# Varying a nanobody against MPRIP

The starting design was a nanobody modelled against human myosin phosphatase Rho-interacting protein (MPRIP), with its three CDR loops resting on a set of strands and the loops beside them. Every structure and outcome described here was computed, and none was measured in an experiment.

Target sequence: KPIYGGWLLLAPDGTDFDNPVHRSRKWQRRFFILYEHGLLRYALDEMPTTLPQGTINMNQCTDVVDGEGRTGQKFSLCILTPEKEHFIRAETKEIVSGWLEMLMVYPR

Starting nanobody: EVQLVESGGGLVQPGGSLRLSCAASGFNFSSYAMAWYRQAPGKGRELVARIYSGGSTYYADSVKGRFTISRDNAKNTLYLQMNSLRPEDTAVYYCAAKLYRGEIDWTEDAYDYWGQGTLVTVSS

Structure prediction before any mutation:
Amino acid sequence: KPIYGGWLLLAPDGTDFDNPVHRSRKWQRRFFILYEHGLLRYALDEMPTTLPQGTINMNQCTDVVDGEGRTGQKFSLCILTPEKEHFIRAETKEIVSGWLEMLMVYPR
Amino acid sequence: EVQLVESGGGLVQPGGSLRLSCAASGFNFSSYAMAWYRQAPGKGRELVARIYSGGSTYYADSVKGRFTISRDNAKNTLYLQMNSLRPEDTAVYYCAAKLYRGEIDWTEDAYDYWGQGTLVTVSS
């Protein structure tokens, strides 16, 4: 059952913010849906049946932290999992704060 | 101020065609899902078609194959091409906009903004 959603910018897969060339990469606009069982999926539009571009298993998430220091972008979060780091960015403080509140319950 | 202004309604004979437009302003059109609803006399408002921000569409069974919803994000305009019109298509047609954000119930058709409507009459 979906419990939260919205448009966010997602850093391209494999972006290393310590690499100056990577910091110029264009962030990707994705619609994120958080399901009550901890699946966070993202897709190209808000229709729930749209084939997802990817997923993040929040049940495996180790931390959700402010992303500005890593990304150089306001209103960004870093979602840490054992497999990789995911970086998301919202348009406003209100939006990123709502996402942080929903996501920060998962890290163990 | 948010505005949704429908146009293109009128009187048309069965089998005819009409093209409705909805001019939008006051919000980020490209982020919103857009829809056409209609309300026939004495009936409730019903979904006709929906188009999501990425272009995916949904149609009510009663109009599938006859109506086409589309959007032009550069012009902030939503369209409904209505072909093979029938008397039962007679209704006031409304443009609606919804931003899917926060705690979402995809089973609810609670739209954030609505237009004033444009009347379509299909009659001999």
């Amino acid at each position: 059952k979906p419990i939260y959603g919205g448009w966010l910018l997602l850093a391209p897969d494999g972006t290393d913010f310590d690499n100056p060339v990577h910091r110029s990469r264009k962030w990707q606009r994705r619609f994120f849906i958080l399901y009550e069982h901890g699946l966070l999926r993202y897709a190209l539009d808000e229709m729930p049946t749209t084939l997802p571009q990817g997923t993040i298993n929040m049940n495996q998430c180790t931390d959700v932290v402010d992303g500005e220091g890593r990304t150089g972008q306001k209103f960004s979060l870093c979602i840490l999992t054992p497999e990789k780091e995911h970086f998301i960015r919202a348009e406003t403080k209100e939006i990123v704060s709502g996402w942080l509140e929903m996501l920060m319950v998962y890290p163990r | 101020e948010v505005q949704l202004v429908e146009s293109g309604g009128g009187l048309v004979q069965p089998g005819g065609s009409l093209r409705l437009s909805c001019a939008a302003s006051g919000f980020n059109f490209s982020s919103y899902a857009m829809a056409w609803y209609r309300q026939a006399p004495g009936k409730g408002r019903e979904l006709v078609a929906r188009i999501y921000s990425g272009g995916s569409t949904y149609y009510a069974d009663s109009v599938k194959g006859r109506f086409t919803i589309s959007r032009d994000n550069a012009k902030n305009t939503l369209y409904l091409q209505m072909n093979s019109l029938r008397p039962e298509d007679t209704a006031v047609y409304y443009c609606a906009a919804k931003l899917y954000r926060g705690e979402i119930d995809w089973t609810e058709d609670a739209y954030d903004y609505w237009g004033q409507g444009t009347l379509v009459t299909v009659s001999s």

Residues are numbered sequentially along each chain, not by an antibody scheme.

In CDR1, S31 hydrogen-bonded to target W7 and R29. Target E46, in a loop, formed hydrogen bonds with binder A33 and S53 and lay against binder Y52 and Y100. In CDR3, G102 paired backbone to backbone with target G5, while I104 covered target G5 and F31. Binder W106 rested on target P2, F31, I33 and P48.

## 1. N28K/E103I

With N28K/E103I in place, predicted binding was slightly weaker than for the starting design. Binder N28 had no stable contact, whereas K28 formed a salt bridge with target E91, close to the like charge of target R29. Binder I103 lay against target Y4, as the glutamate had. Elsewhere, binder S56 gained hydrogen bonds, but I104 and W106 lost their packing on target G5 and P48, respectively, which may have outweighed the gains. The start remained the working design.

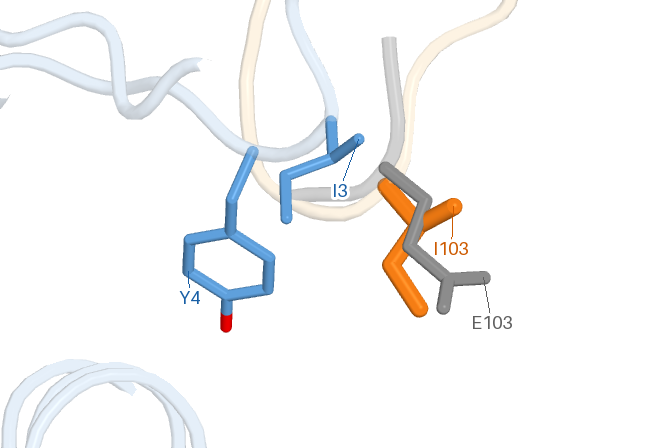
E103I is shown beside target I3 and Y4, with the old side chain gray, the new one orange and target residues blue. Each close-up shows one of several predicted models, with close polar atoms joined by dashes; only those that persist from model to model count as bonds in the text.

## 2. R101F/E103V

Carrying R101F/E103V, the binder was predicted to underperform the working design slightly. Binder R101 had leaned on target I95 in a helix, while F101 settled on target G6 and F31, and V103 only grazed target I3 and Y4. The nanobody shifted, and CDR1 lost its original hydrogen bonds while making other contacts. The new packing apparently fell short of repaying that disruption, and neither edit was kept.

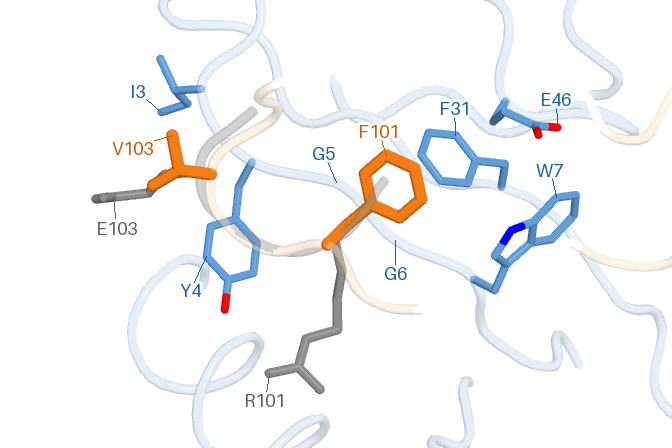
R101F/E103V is shown with target residues including Y4, G6 and F31.

## 3. N28K/Y52N

Modelled binding after N28K/Y52N was far weaker. The variant could not be placed reliably, so its contacts are unknown. Binder Y52 had packed against target E46 and M47, a role that a small polar asparagine would probably fill poorly, although that edit was not tested alone. Both edits were dropped.

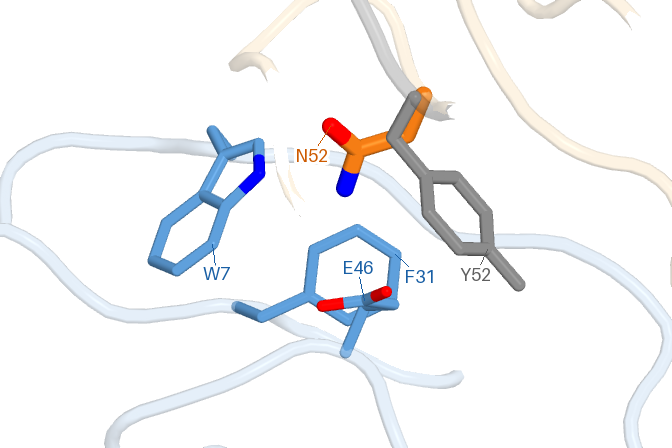
Y52N is shown with target W7, F31 and E46, with the old binder laid onto the new pose.

## 4. N28R/E103R

Under N28R/E103R, computed affinity moved slightly upward. Binder R28 formed a salt bridge with target E91 despite the nearby target R29, much as lysine had. Binder R103 kept the contact with target Y4 and also reached target M102, plausibly because arginine is longer than glutamate. Either edit could have supplied the small gain, and both entered the working design.

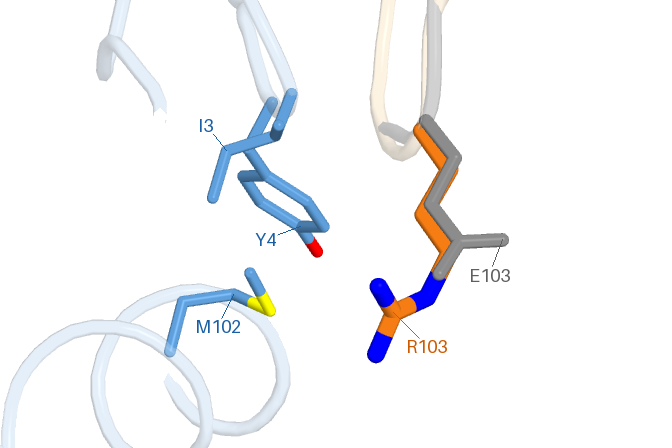
E103R is shown with target I3, Y4 and M102.

## 5. R28H/S31V

The prediction for R28H/S31V placed it below the working design. Binder H28, shorter and mostly uncharged, lost the salt bridge to target E91. Binder V31 packed against target W7 and bonded to it through the backbone, but lacked a hydroxyl for target R29. Binder R101 and R103 also lost their packing, although G54, S56 and I104 gained contacts. The loss of polar partners in CDR1 may explain the decline, and the pair was set aside.

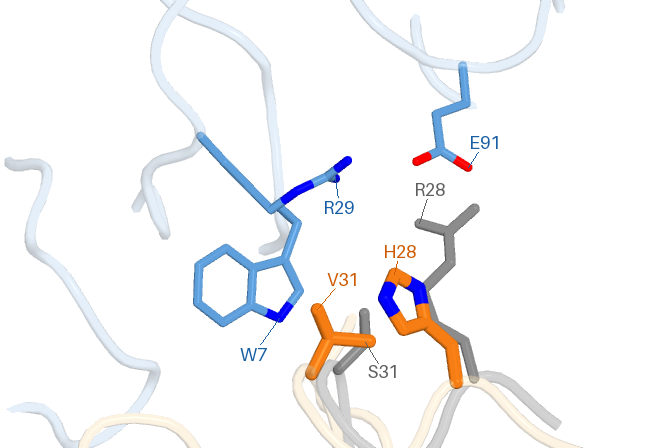
R28H/S31V is shown with target W7, R29 and E91.

## 6. S31R/G102Y

The S31R/G102Y variant was expected to be far less able to bind, and no dependable pose emerged. Arginine at binder position 31 would put a positive charge where serine had bonded to target R29. Binder G102 had met the backbone of target G5, an approach that probably leaves little room for a ring. Either edit could have been responsible, and neither was retained.

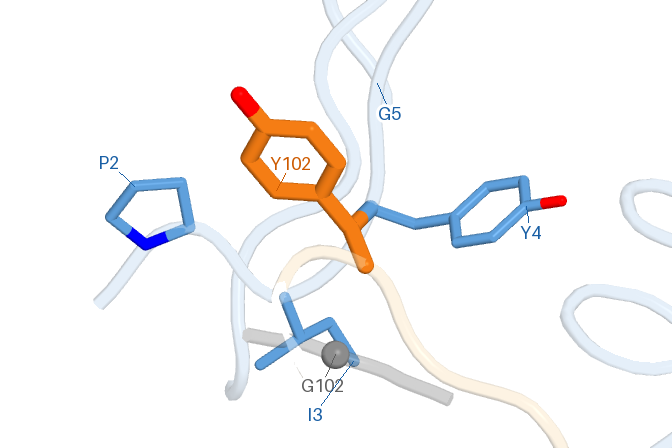
G102Y is shown with target P2, I3, Y4 and G5, with the old binder superimposed on the new pose.

## 7. S53F/G102N

With S53F/G102N in place, predicted binding was far weaker than for the working design, and the binder's position was uncertain. Phenylalanine removed the hydroxyl through which binder S53 had bonded to target E46, while asparagine added a side chain at the backbone pairing with target G5. This second steep drop involving binder G102 suggested a need for glycine without proving it. The working design stayed unchanged.

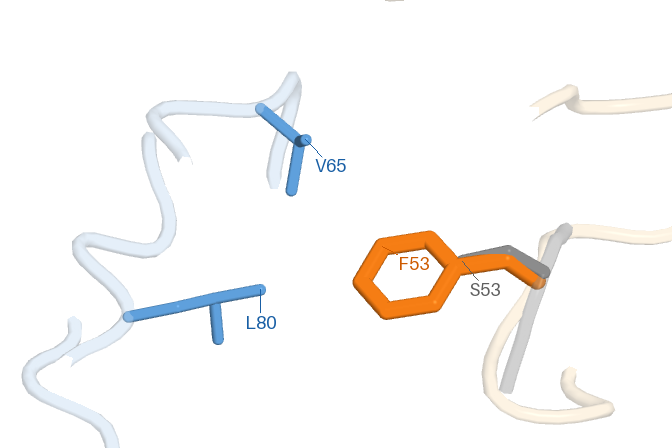
S53F is shown with target V65 and L80, with the old binder laid onto the new pose.

## 8. S31D/A33T

With S31D/A33T, the binder was predicted to outperform the working design. Binder D31 turned the hydrogen bond with target R29 into a salt bridge, and engaged target W7 through packing and a backbone hydrogen bond. Binder T33 kept the backbone bond to target E46 and added another through its hydroxyl. Together these matches seem to have outweighed the like charge of target E91 near the aspartate. Both edits were carried forward.

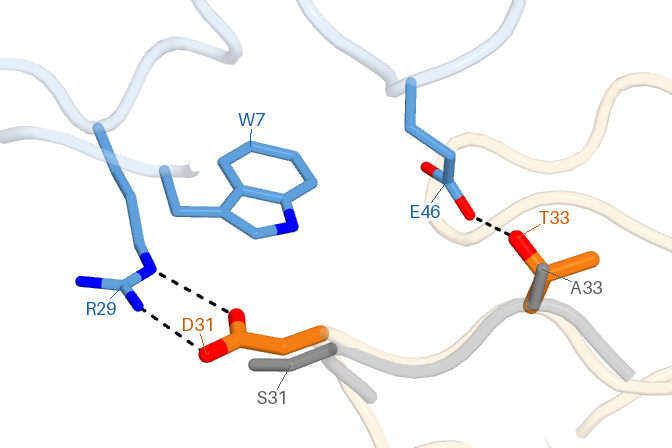
S31D/A33T is shown with target W7, R29 and E46.

## 9. T33A/I104D

Computed binding after T33A/I104D was far weaker, with no trustworthy pose. Alanine gave up the side-chain bond to target E46, but earlier designs had docked with alanine there. Suspicion therefore fell mainly on I104D, which put a charge where isoleucine had covered target G5. Burying a carboxylate without a partner is usually costly. The variant was discarded.

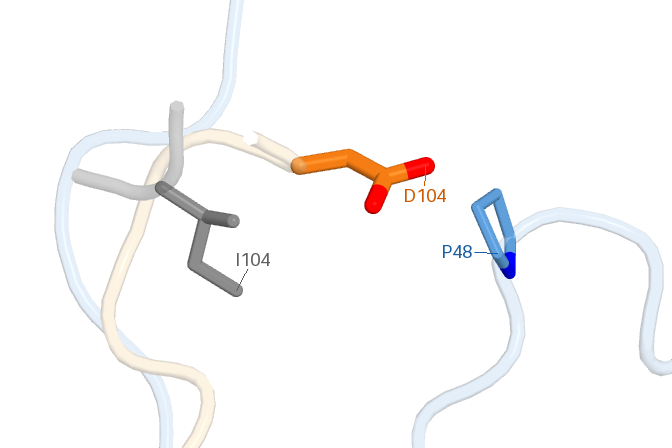
I104D is shown with target P48, with the old binder overlaid on the new pose.

## 10. W106I

Under W106I, predicted affinity moved downward. The tryptophan had spanned target P2, F31, I33 and P48, whereas isoleucine merely brushed P2. Binder I104 picked up contacts along target P2 to Y4, while binder R103 lost its packing. Hydrophobicity alone seemed insufficient without the reach of a ring, and the edit was not kept.

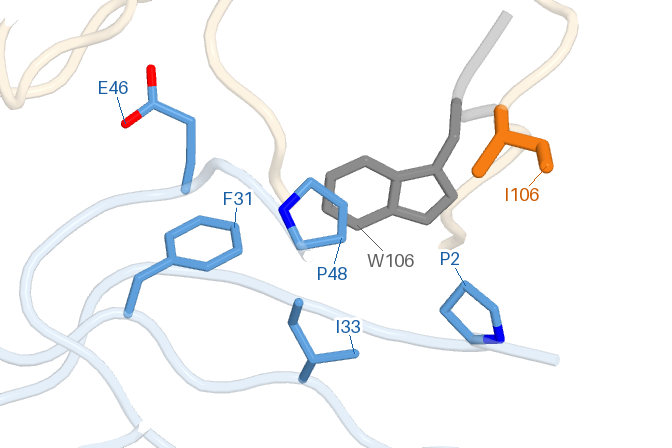
W106I is shown with target P2, F31, I33, E46 and P48.

## 11. W106Y

Modelling of W106Y placed it above the working design. Tyrosine gave up target F31 but still lay against target P2, I33 and P48. It also hydrogen-bonded to the backbone of target E46, as tryptophan had at the start but no longer did in the working design. Binder I104 gained packing on target P2 and Y4. A smaller ring with a polar tip appeared to suit this patch, and the edit was adopted.

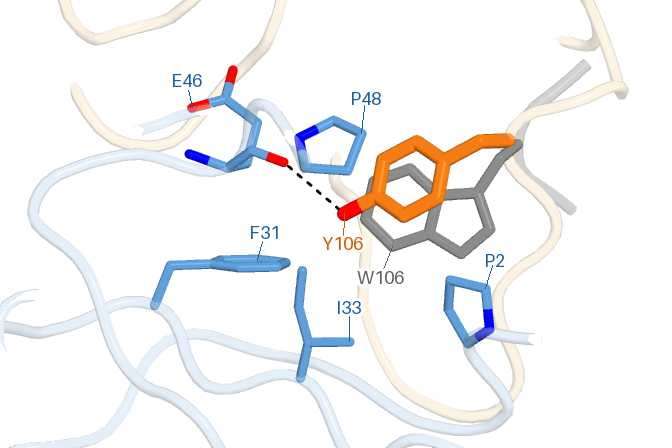
W106Y is shown with target P2, F31, I33, E46 and P48.

## 12. I104Y/Y106N

I104Y/Y106N was predicted to leave the binder far less able to engage the target, and its placement was unresolved. Tyrosine at binder position 104 may have crowded target P2, Y4 and G5, while asparagine at 106 removed the ring that had covered target I33 and P48. The effects could not be separated, and both edits were rejected.

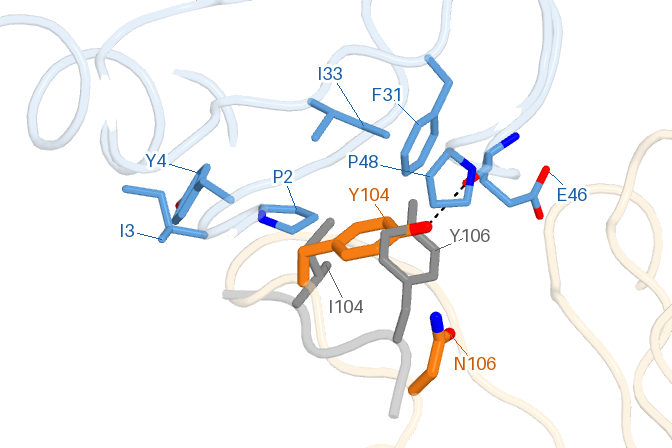
I104Y/Y106N is shown with target residues including P2, Y4, I33 and P48.

## 13. R103I

With R103I in place, modelled binding was about the same as for the working design. Isoleucine lay against target Y4 just as arginine had, although binder Y106 lost touch with target I33. A positive charge thus seemed unnecessary at binder position 103. The working design kept its arginine.

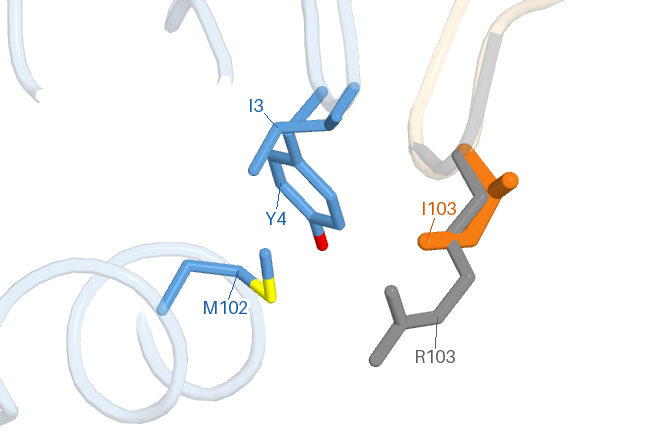
R103I is shown with target I3, Y4 and M102.

## 14. G54H

Carrying G54H, the binder was predicted to match the working design. Histidine traded glycine's backbone hydrogen bond to target D45 for packing against the same residue, and binder R103 lost contact with target Y4. There appeared to be room for a side chain here, but the edit brought no gain and was left out.

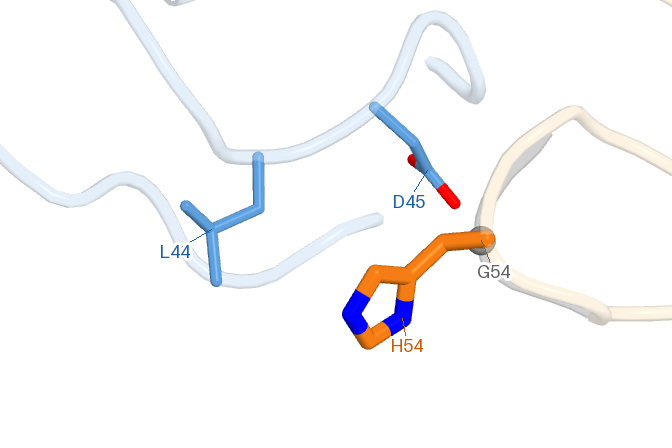
G54H is shown with target L44 and D45.

## The final design and what the target favors

The best design overall carried N28R/S31D/A33T/E103R/W106Y and was predicted to bind far better than the start.

Final nanobody: EVQLVESGGGLVQPGGSLRLSCAASGFRFSDYTMAWYRQAPGKGRELVARIYSGGSTYYADSVKGRFTISRDNAKNTLYLQMNSLRPEDTAVYYCAAKLYRGRIDYTEDAYDYWGQGTLVTVSS

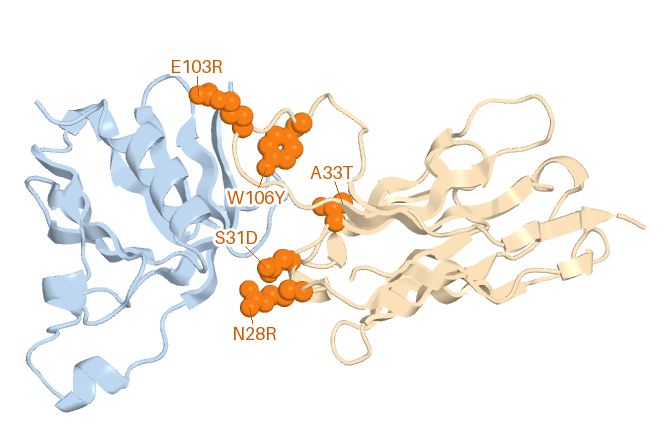
The whole final complex is shown with the target pale blue, the binder pale orange and the side chains that differ from the start as orange spheres.

The predictions favor complementary charges in CDR1, with binder R28 facing target E91 and binder D31 facing target R29. Around target E46, they favor small hydroxyl side chains at binder positions 33 and 53, supported by the rings of Y52 and Y100. These preferences rest on contacts and paired edits, so individual contributions remain uncertain.

In CDR3, they favor glycine at 102 for backbone pairing with target G5, an aliphatic side chain at 104, and an aromatic ring at 106, where single edits ranked tyrosine above tryptophan and isoleucine below it. Binder positions 54 and 103 appear more tolerant. The changes to avoid, by inference, are positive charge at 31, bulk at 53 or 102, charge or a large ring at 104, and loss of the ring at 52 or 106.